User: The target is a DUF2624 family protein from Oceanobacillus: MSVILKEIIKNKMKQLRKEELLYYSNQYGITLTETEAKHILKYIHENDFDIFSLQEIDKLHKKIAEITNHATANKAKNLFLQIITAYGLENYFQ
The starting binder is a nanobody, numbered sequentially along its chain: QVQLVESGGGLVQPGGSLRLSCAASGFTISPLDVNWYRQVPGQGLEWVTSISHFGTTYYADSVKGRFTVSRDNPKSTVSLQMNSLKPEDTGVYYCMAYFGPLKGLKHWGQGTQVTVSS

Predicted structure:
């Protein structure tokens, strides 16, 4: 089950569209411009990003701050951590 | 282990009230939309009410004005106040929660029985 859950989330990240990112970020109080969303997705999609790598999450956090600002990046990180807890994913990080 | 647990069900006469609780164990409900469903005898699951992660509430027409849903994120609980209960409200009540972007990955509770009968 846990390996399957990890793959479902990885596939969601690989298939995330700009319109989805804009819609959900707004739903969670994270305002992105269209250009910012495009740049974030380009980073995620180009690097075969592993959302369960602590090093890669730290790099993504810094990249979001560069594209947007530190406040926006921190909101995204806080939401991410809440979701990890909500789905019991703490043990999948390396 | 993460889980949702419903409580507060029971036997009540028509016109009575019950307060159901849905408690999250091992996680916070802050980013989750939470829903109440009921399994009515001889019927499928029926949506009853929802409360979004923003606190916005939605009600089925059959319960509007009688039921009130609320959430307490610090305590990781959602409550359903049920007033003016009718025999047709009888059923097993389930809470269900999910993160919107991952709507296919739903958390379900085990249910609590509500019986409205003379």

Model: All structures and outcomes here come from computed predictions, not measurements.

User: In the first round, what does mutating the binder from G to P at position 100 do to the strength of the complex?

Model: It is predicted to strengthen it. In the binder's CDR3 loop, G100 makes a backbone hydrogen bond to target Y24, whereas proline only grazes target Y24 and Y28. Those contacts don't explain the gain, though proline may stiffen the loop in a useful shape. This becomes the parent sequence.

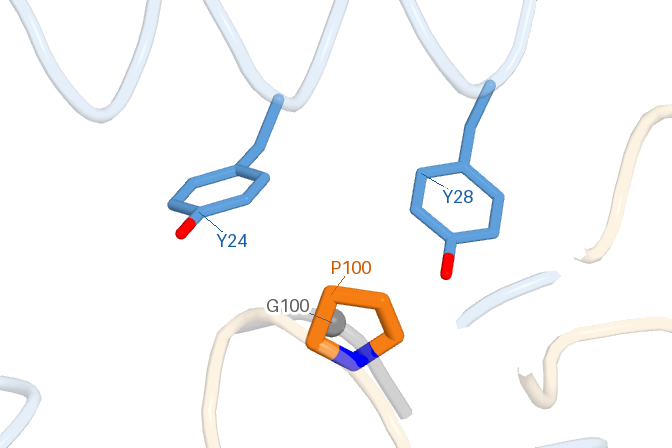
G to P at position 100, with the old residue gray, the new one orange, and target Y24 and Y28 blue. Here and below, any dashes link polar atoms that lie close in one sampled model; only those that persist from model to model count as bonds in the text.

User: Should T to S at position 56 be considered a gain-of-binding mutation?

Model: No, its predicted effect is neutral. Neither residue makes lasting contact with the target from this CDR2 position, so the lost methyl group probably matters little. The parent sequence stays.

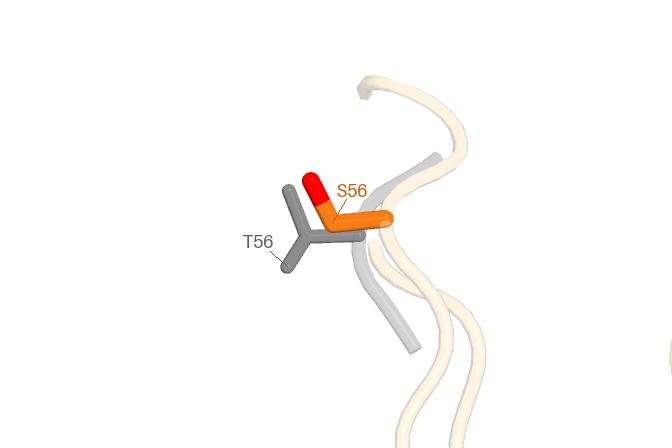
T to S at position 56, with no target residue near enough to draw.

User: Is it bad news for binding to combine F to M at position 27, L to Y at 32, F to I at 99 and L to P at 102?

Model: Yes, very bad news in the predictions, and the set is dropped. In the parent sequence, F27 rests against target T85 and A86, L32 against target A86, and L102 against target K12. Binder F99 nestles among target Y28, L79, I83 and Y87. The variant cannot be placed reliably, and no single mutation can be blamed.

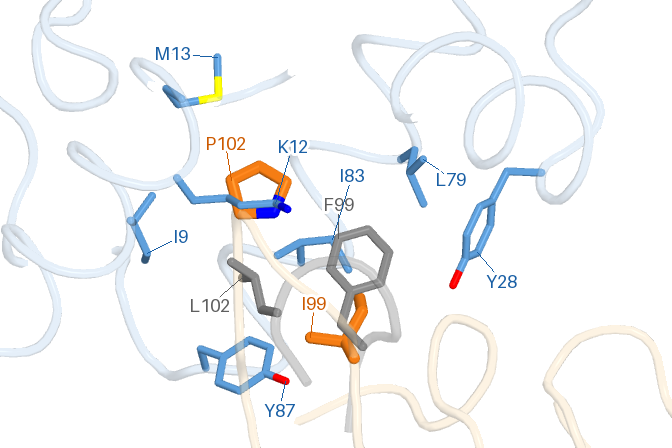
F to I at position 99 and L to P at 102, overlaid on the parent's pose near target K12, Y28, I83 and Y87.

User: I only have budget for variants that improve binding. Does P to I at position 31 qualify?

Model: It doesn't; predicted binding is flat. This CDR1 residue keeps its backbone hydrogen bond to target Y28 and its packing against target Q82 and I83. Isoleucine adds packing with target Y28 and L79, and binder H53 gains a hydrogen bond to that tyrosine. The extra contacts bring no clear benefit, so proline stays.

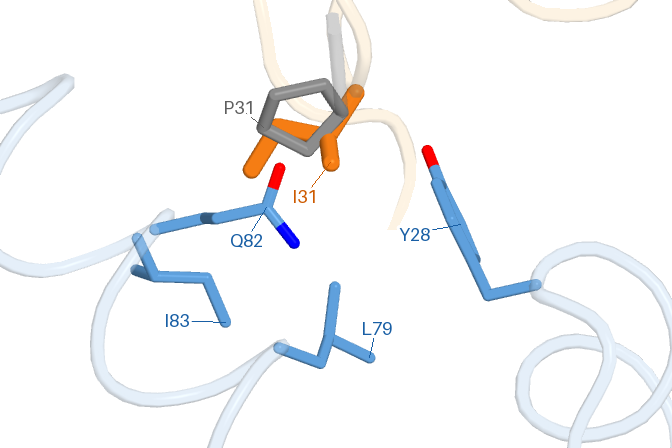
P to I at position 31, with target Y28, L79, Q82 and I83.

User: What do T to Q at position 28, P to V at 101 and L to I at 105 do to the complex?

Model: They are predicted to weaken it greatly and are discarded. Beforehand, binder T28 meets target Q82, binder P101 meets target Y24, and binder L105 lies against target L5, I8 and Y87. Without a trustworthy structure for the variant, it is unclear which contacts suffer.

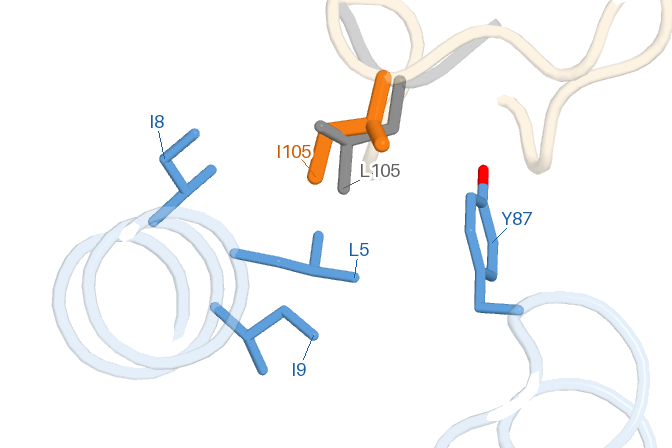
L to I at position 105, with target L5, I8, I9 and Y87.

User: Does P to I at position 100 count as a gain of binding?

Model: No, it loses binding in the model, so proline stays. Isoleucine replaces light contacts with a backbone hydrogen bond to target Y28, while binder P101 and L102 gain packing against target Y28 and Y87, respectively. Faring worse despite these additions suggests that proline's backbone constraint matters more.

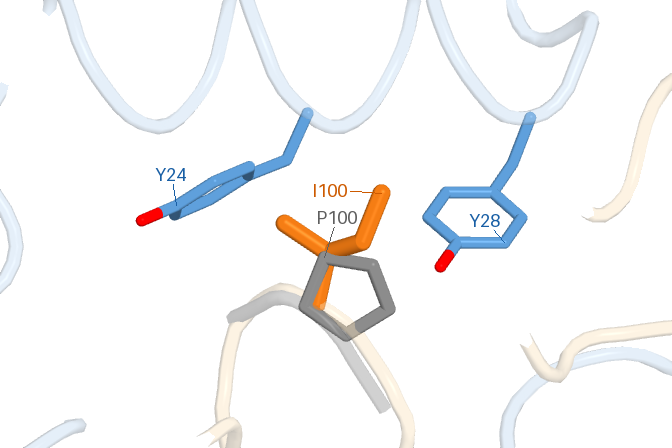
P to I at position 100, with target Y24 and Y28.

User: Is Y to L at position 98 bad news for the binder?

Model: Yes, predicted binding falls sharply, and tyrosine is kept. Binder Y98 only brushes target Y87, yet the leucine variant has no dependable placement. So slight a contact hardly explains this; the aromatic ring may instead support the shape of CDR3.

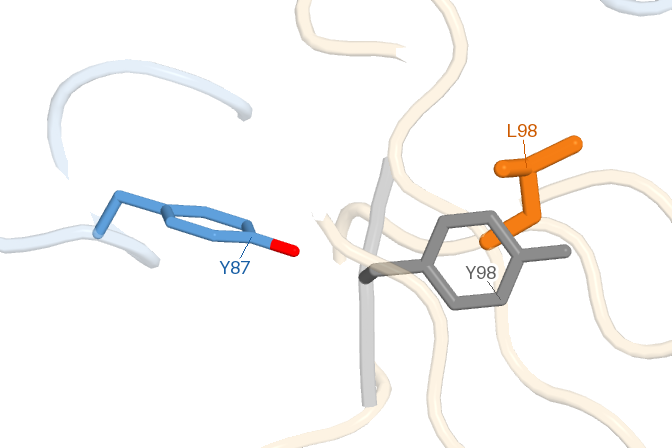
Y to L at position 98, with target Y87.

User: Does a variant with F to L at position 27, S to G at 30, F to Y at 99 and P to F at 101 merit my budget?

Model: It doesn't; expected binding goes far down, and the parent sequence stands. The mutations alter residues that pack against target T85 and A86, the patch around target I83, and target Y24, plus a serine that skims target Q82. The resulting arrangement is too uncertain to reveal a cause.

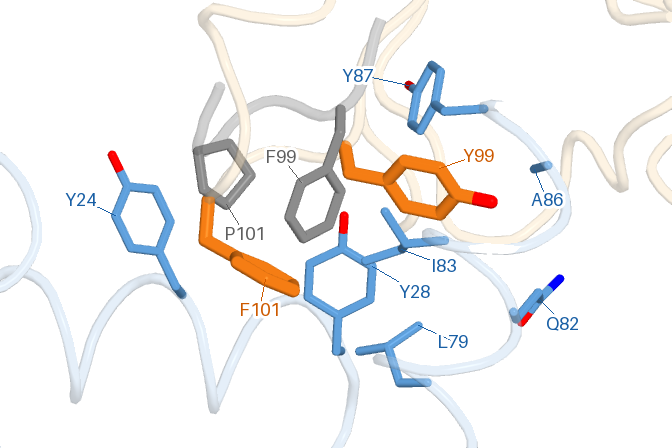
F to Y at position 99 and P to F at 101, with target residues including Y24, Y28, I83 and Y87.

User: How does the complex respond to Y to F at position 98, F to V at 99, L to W at 105 and H to F at 107?

Model: It is predicted to weaken severely, so none is kept. All four original residues touch target Y87, binder Y98 only faintly, and binder H107 also hydrogen-bonds to the backbone of target A86. Reshaping so much around one tyrosine may spoil the fit, but no reliable structure emerges to confirm that.

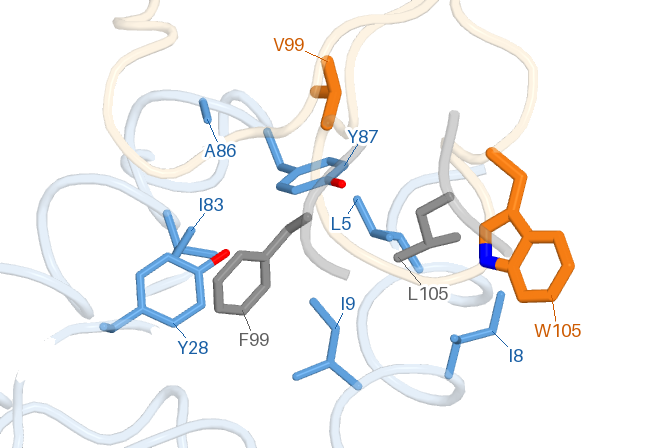
L to W at position 105 and F to V at 99, overlaid on the parent's pose near target L5, I8, I83 and Y87.

User: Is F to V at position 99, alone, a gain-of-binding mutation?

Model: No, the predicted loss is large, and phenylalanine stays. Valine retains packing with target I83 and Y87 and the backbone hydrogen bond to the latter, but no longer reaches target Y28 or L79. Binder L32 also loses target A86. The large ring seems necessary to span this hydrophobic patch.

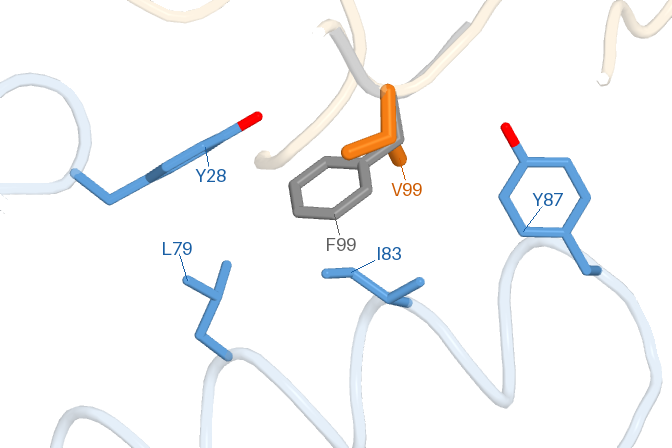
F to V at position 99, with target Y28, L79, I83 and Y87.

User: Are P to I at position 31, G to E at 104 and H to L at 107 bad news together?

Model: No, they are good news for predicted binding, and this becomes the parent sequence. Binder I31 again adds packing with target Y28 and L79, while position 104 makes no steady contact before or after. Binder L107 stays against target Y87 but gives up histidine's bond to the target A86 backbone. Binder L32 loses target A86, and binder H53 its bond to the target Q27 backbone. Since I31 alone is neutral, the gain probably involves one or both of the other mutations, though the contacts don't show how.

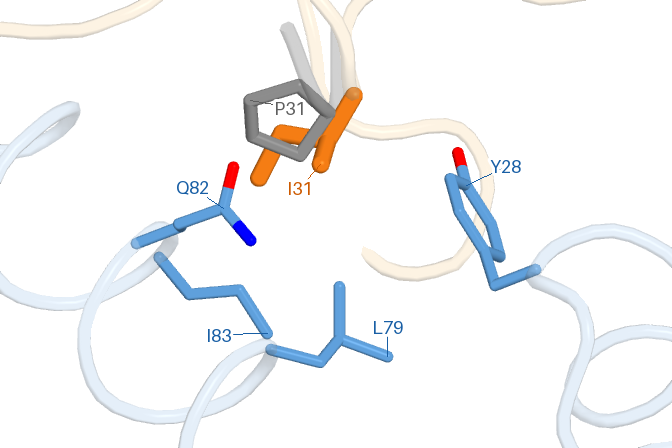
P to I at position 31, beside target Y28, L79, Q82 and I83.

User: Do F to R at position 27, H to F at 53, F to N at 54 and L to I at 105 qualify for my budget?

Model: They qualify; computed binding goes up, and all four enter the parent sequence. Binder R27 trades phenylalanine's packing for a salt bridge with target E90 and a hydrogen bond to the target T85 backbone. Binder F53 packs against target Q27 and Y28, losing histidine's hydrogen bond to the glutamine, which binder N54 now only grazes. Binder I105 preserves leucine's contacts. Elsewhere, binder V2 and L32 gain packing with target Y87 and A86, respectively, and binder S30 loses a hydrogen bond to target Q82. The new charge pair may help, but this round doesn't isolate it.

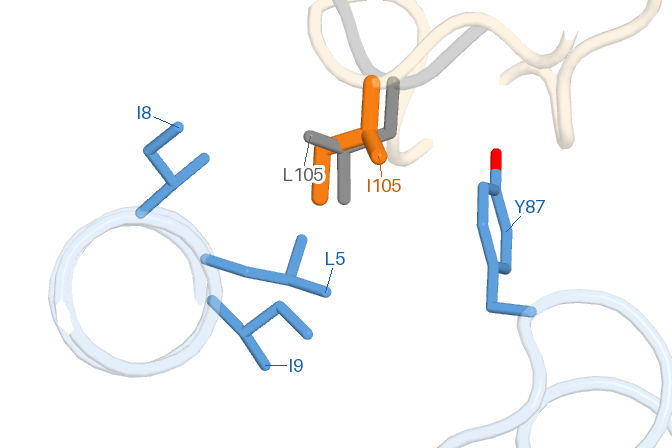
L to I at position 105, beside target L5, I8, I9 and Y87.

User: What do P to Y at position 100, P to G at 101 and L to T at 107 do to binding strength?

Model: They weaken it greatly in the model and are dropped. Binder Y100 adds target Y23 to the existing contact with target Y24, but binder G101 and T107 retain little of the packing against target Y24 and Y87, respectively. Binder V2 also loses target Y87. Thinner packing and a floppier loop could both contribute.

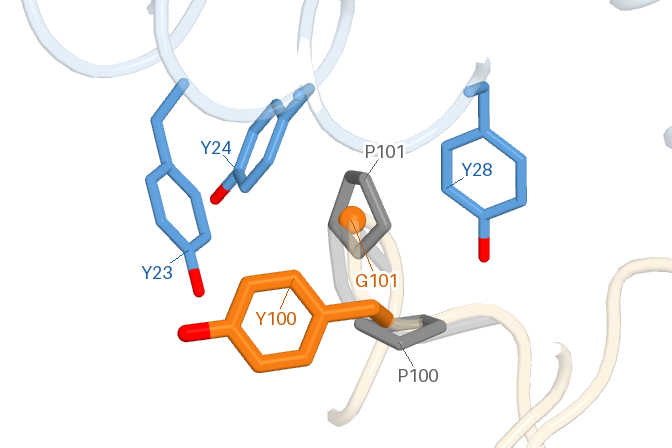
P to Y at position 100 and P to G at 101, with target Y23, Y24 and Y28.

User: Should S to R at position 30, F to S at 53 and F to Y at 99 be considered a gain-of-binding combination?

Model: No, it is expected to lose binding, so the parent sequence stays. Binder position 30 skims target Q82 either way. Binder S53 gives up the ring's packing against target Q27 and Y28, and binder Y99 loses target L79 while keeping its other contacts. Either loss of packing could be responsible.

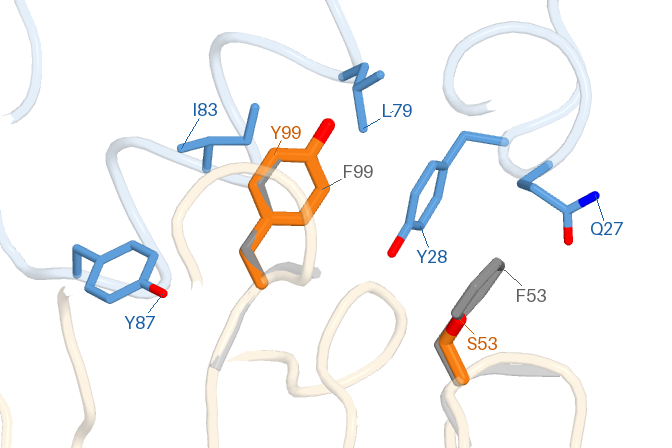
F to Y at position 99 and F to S at 53, with target Q27, Y28, L79, I83 and Y87.

User: Is T to S at position 28 bad news for binding?

Model: No, the prediction is neither good nor bad. Both side chains merely brush target A86, suggesting that the methyl group adds little. Threonine stays.

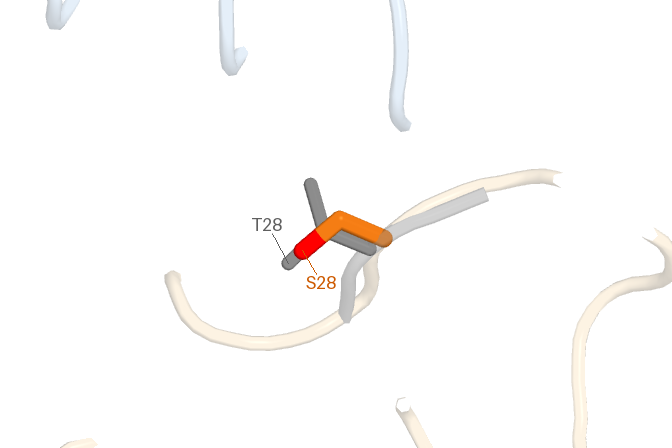
T to S at position 28, with no target residue close enough to show.

User: Is a variant with T to A at position 28, F to S at 53 and P to K at 101 worth my budget?

Model: It isn't; predicted binding drops steeply, and it is set aside. Binder A28 still only brushes target A86. Binder S53 hydrogen-bonds to target Q27 and Y28 but stops packing against the glutamine. Binder K101 keeps target Y24 and adds a salt bridge with target E20, while binder F99 loses target L79. The new polar contacts apparently cannot offset lost packing or loop rigidity.

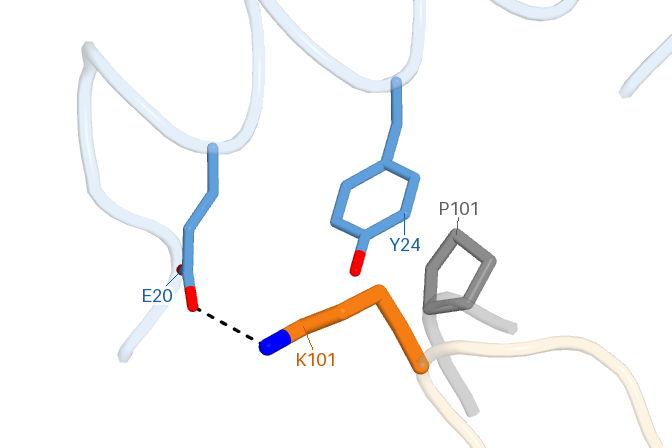
P to K at position 101, with target E20 and Y24.

User: Which design comes out best, and what does this target want from a binder?

Model: The design from round twelve, predicted to bind far better than the start: QVQLVESGGGLVQPGGSLRLSCAASGRTISILDVNWYRQVPGQGLEWVTSISFNGTTYYADSVKGRFTVSRDNPKSTVSLQMNSLKPEDTGVYYCMAYFPPLKEIKLWGQGTQVTVSS

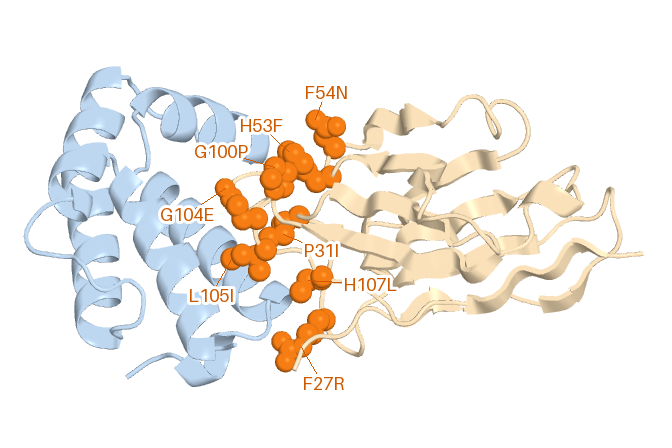
The final complex, with the target pale blue, the binder pale orange and side chains that differ from the start as orange spheres.

The predictions favor a largely hydrophobic interface centered on binder F99, whose ring spans target Y28, L79, I83 and Y87. Aliphatic side chains surround it: binder I31 by target L79 and I83, binder I105 across target L5, I8, I9 and Y87, and binder L107 against target Y87. Single mutations also support proline at binder position 100 and tyrosine at 98, probably for loop shape. Support for binder P101 against target Y24, binder F53 against target Q27 and Y28, and binder R27 paired with target E90 comes only from combined mutations.

The predictions argue against shrinking binder F99 or Y98, replacing the CDR3 prolines, or assuming that an extra hydrogen bond or salt bridge will make up for lost packing.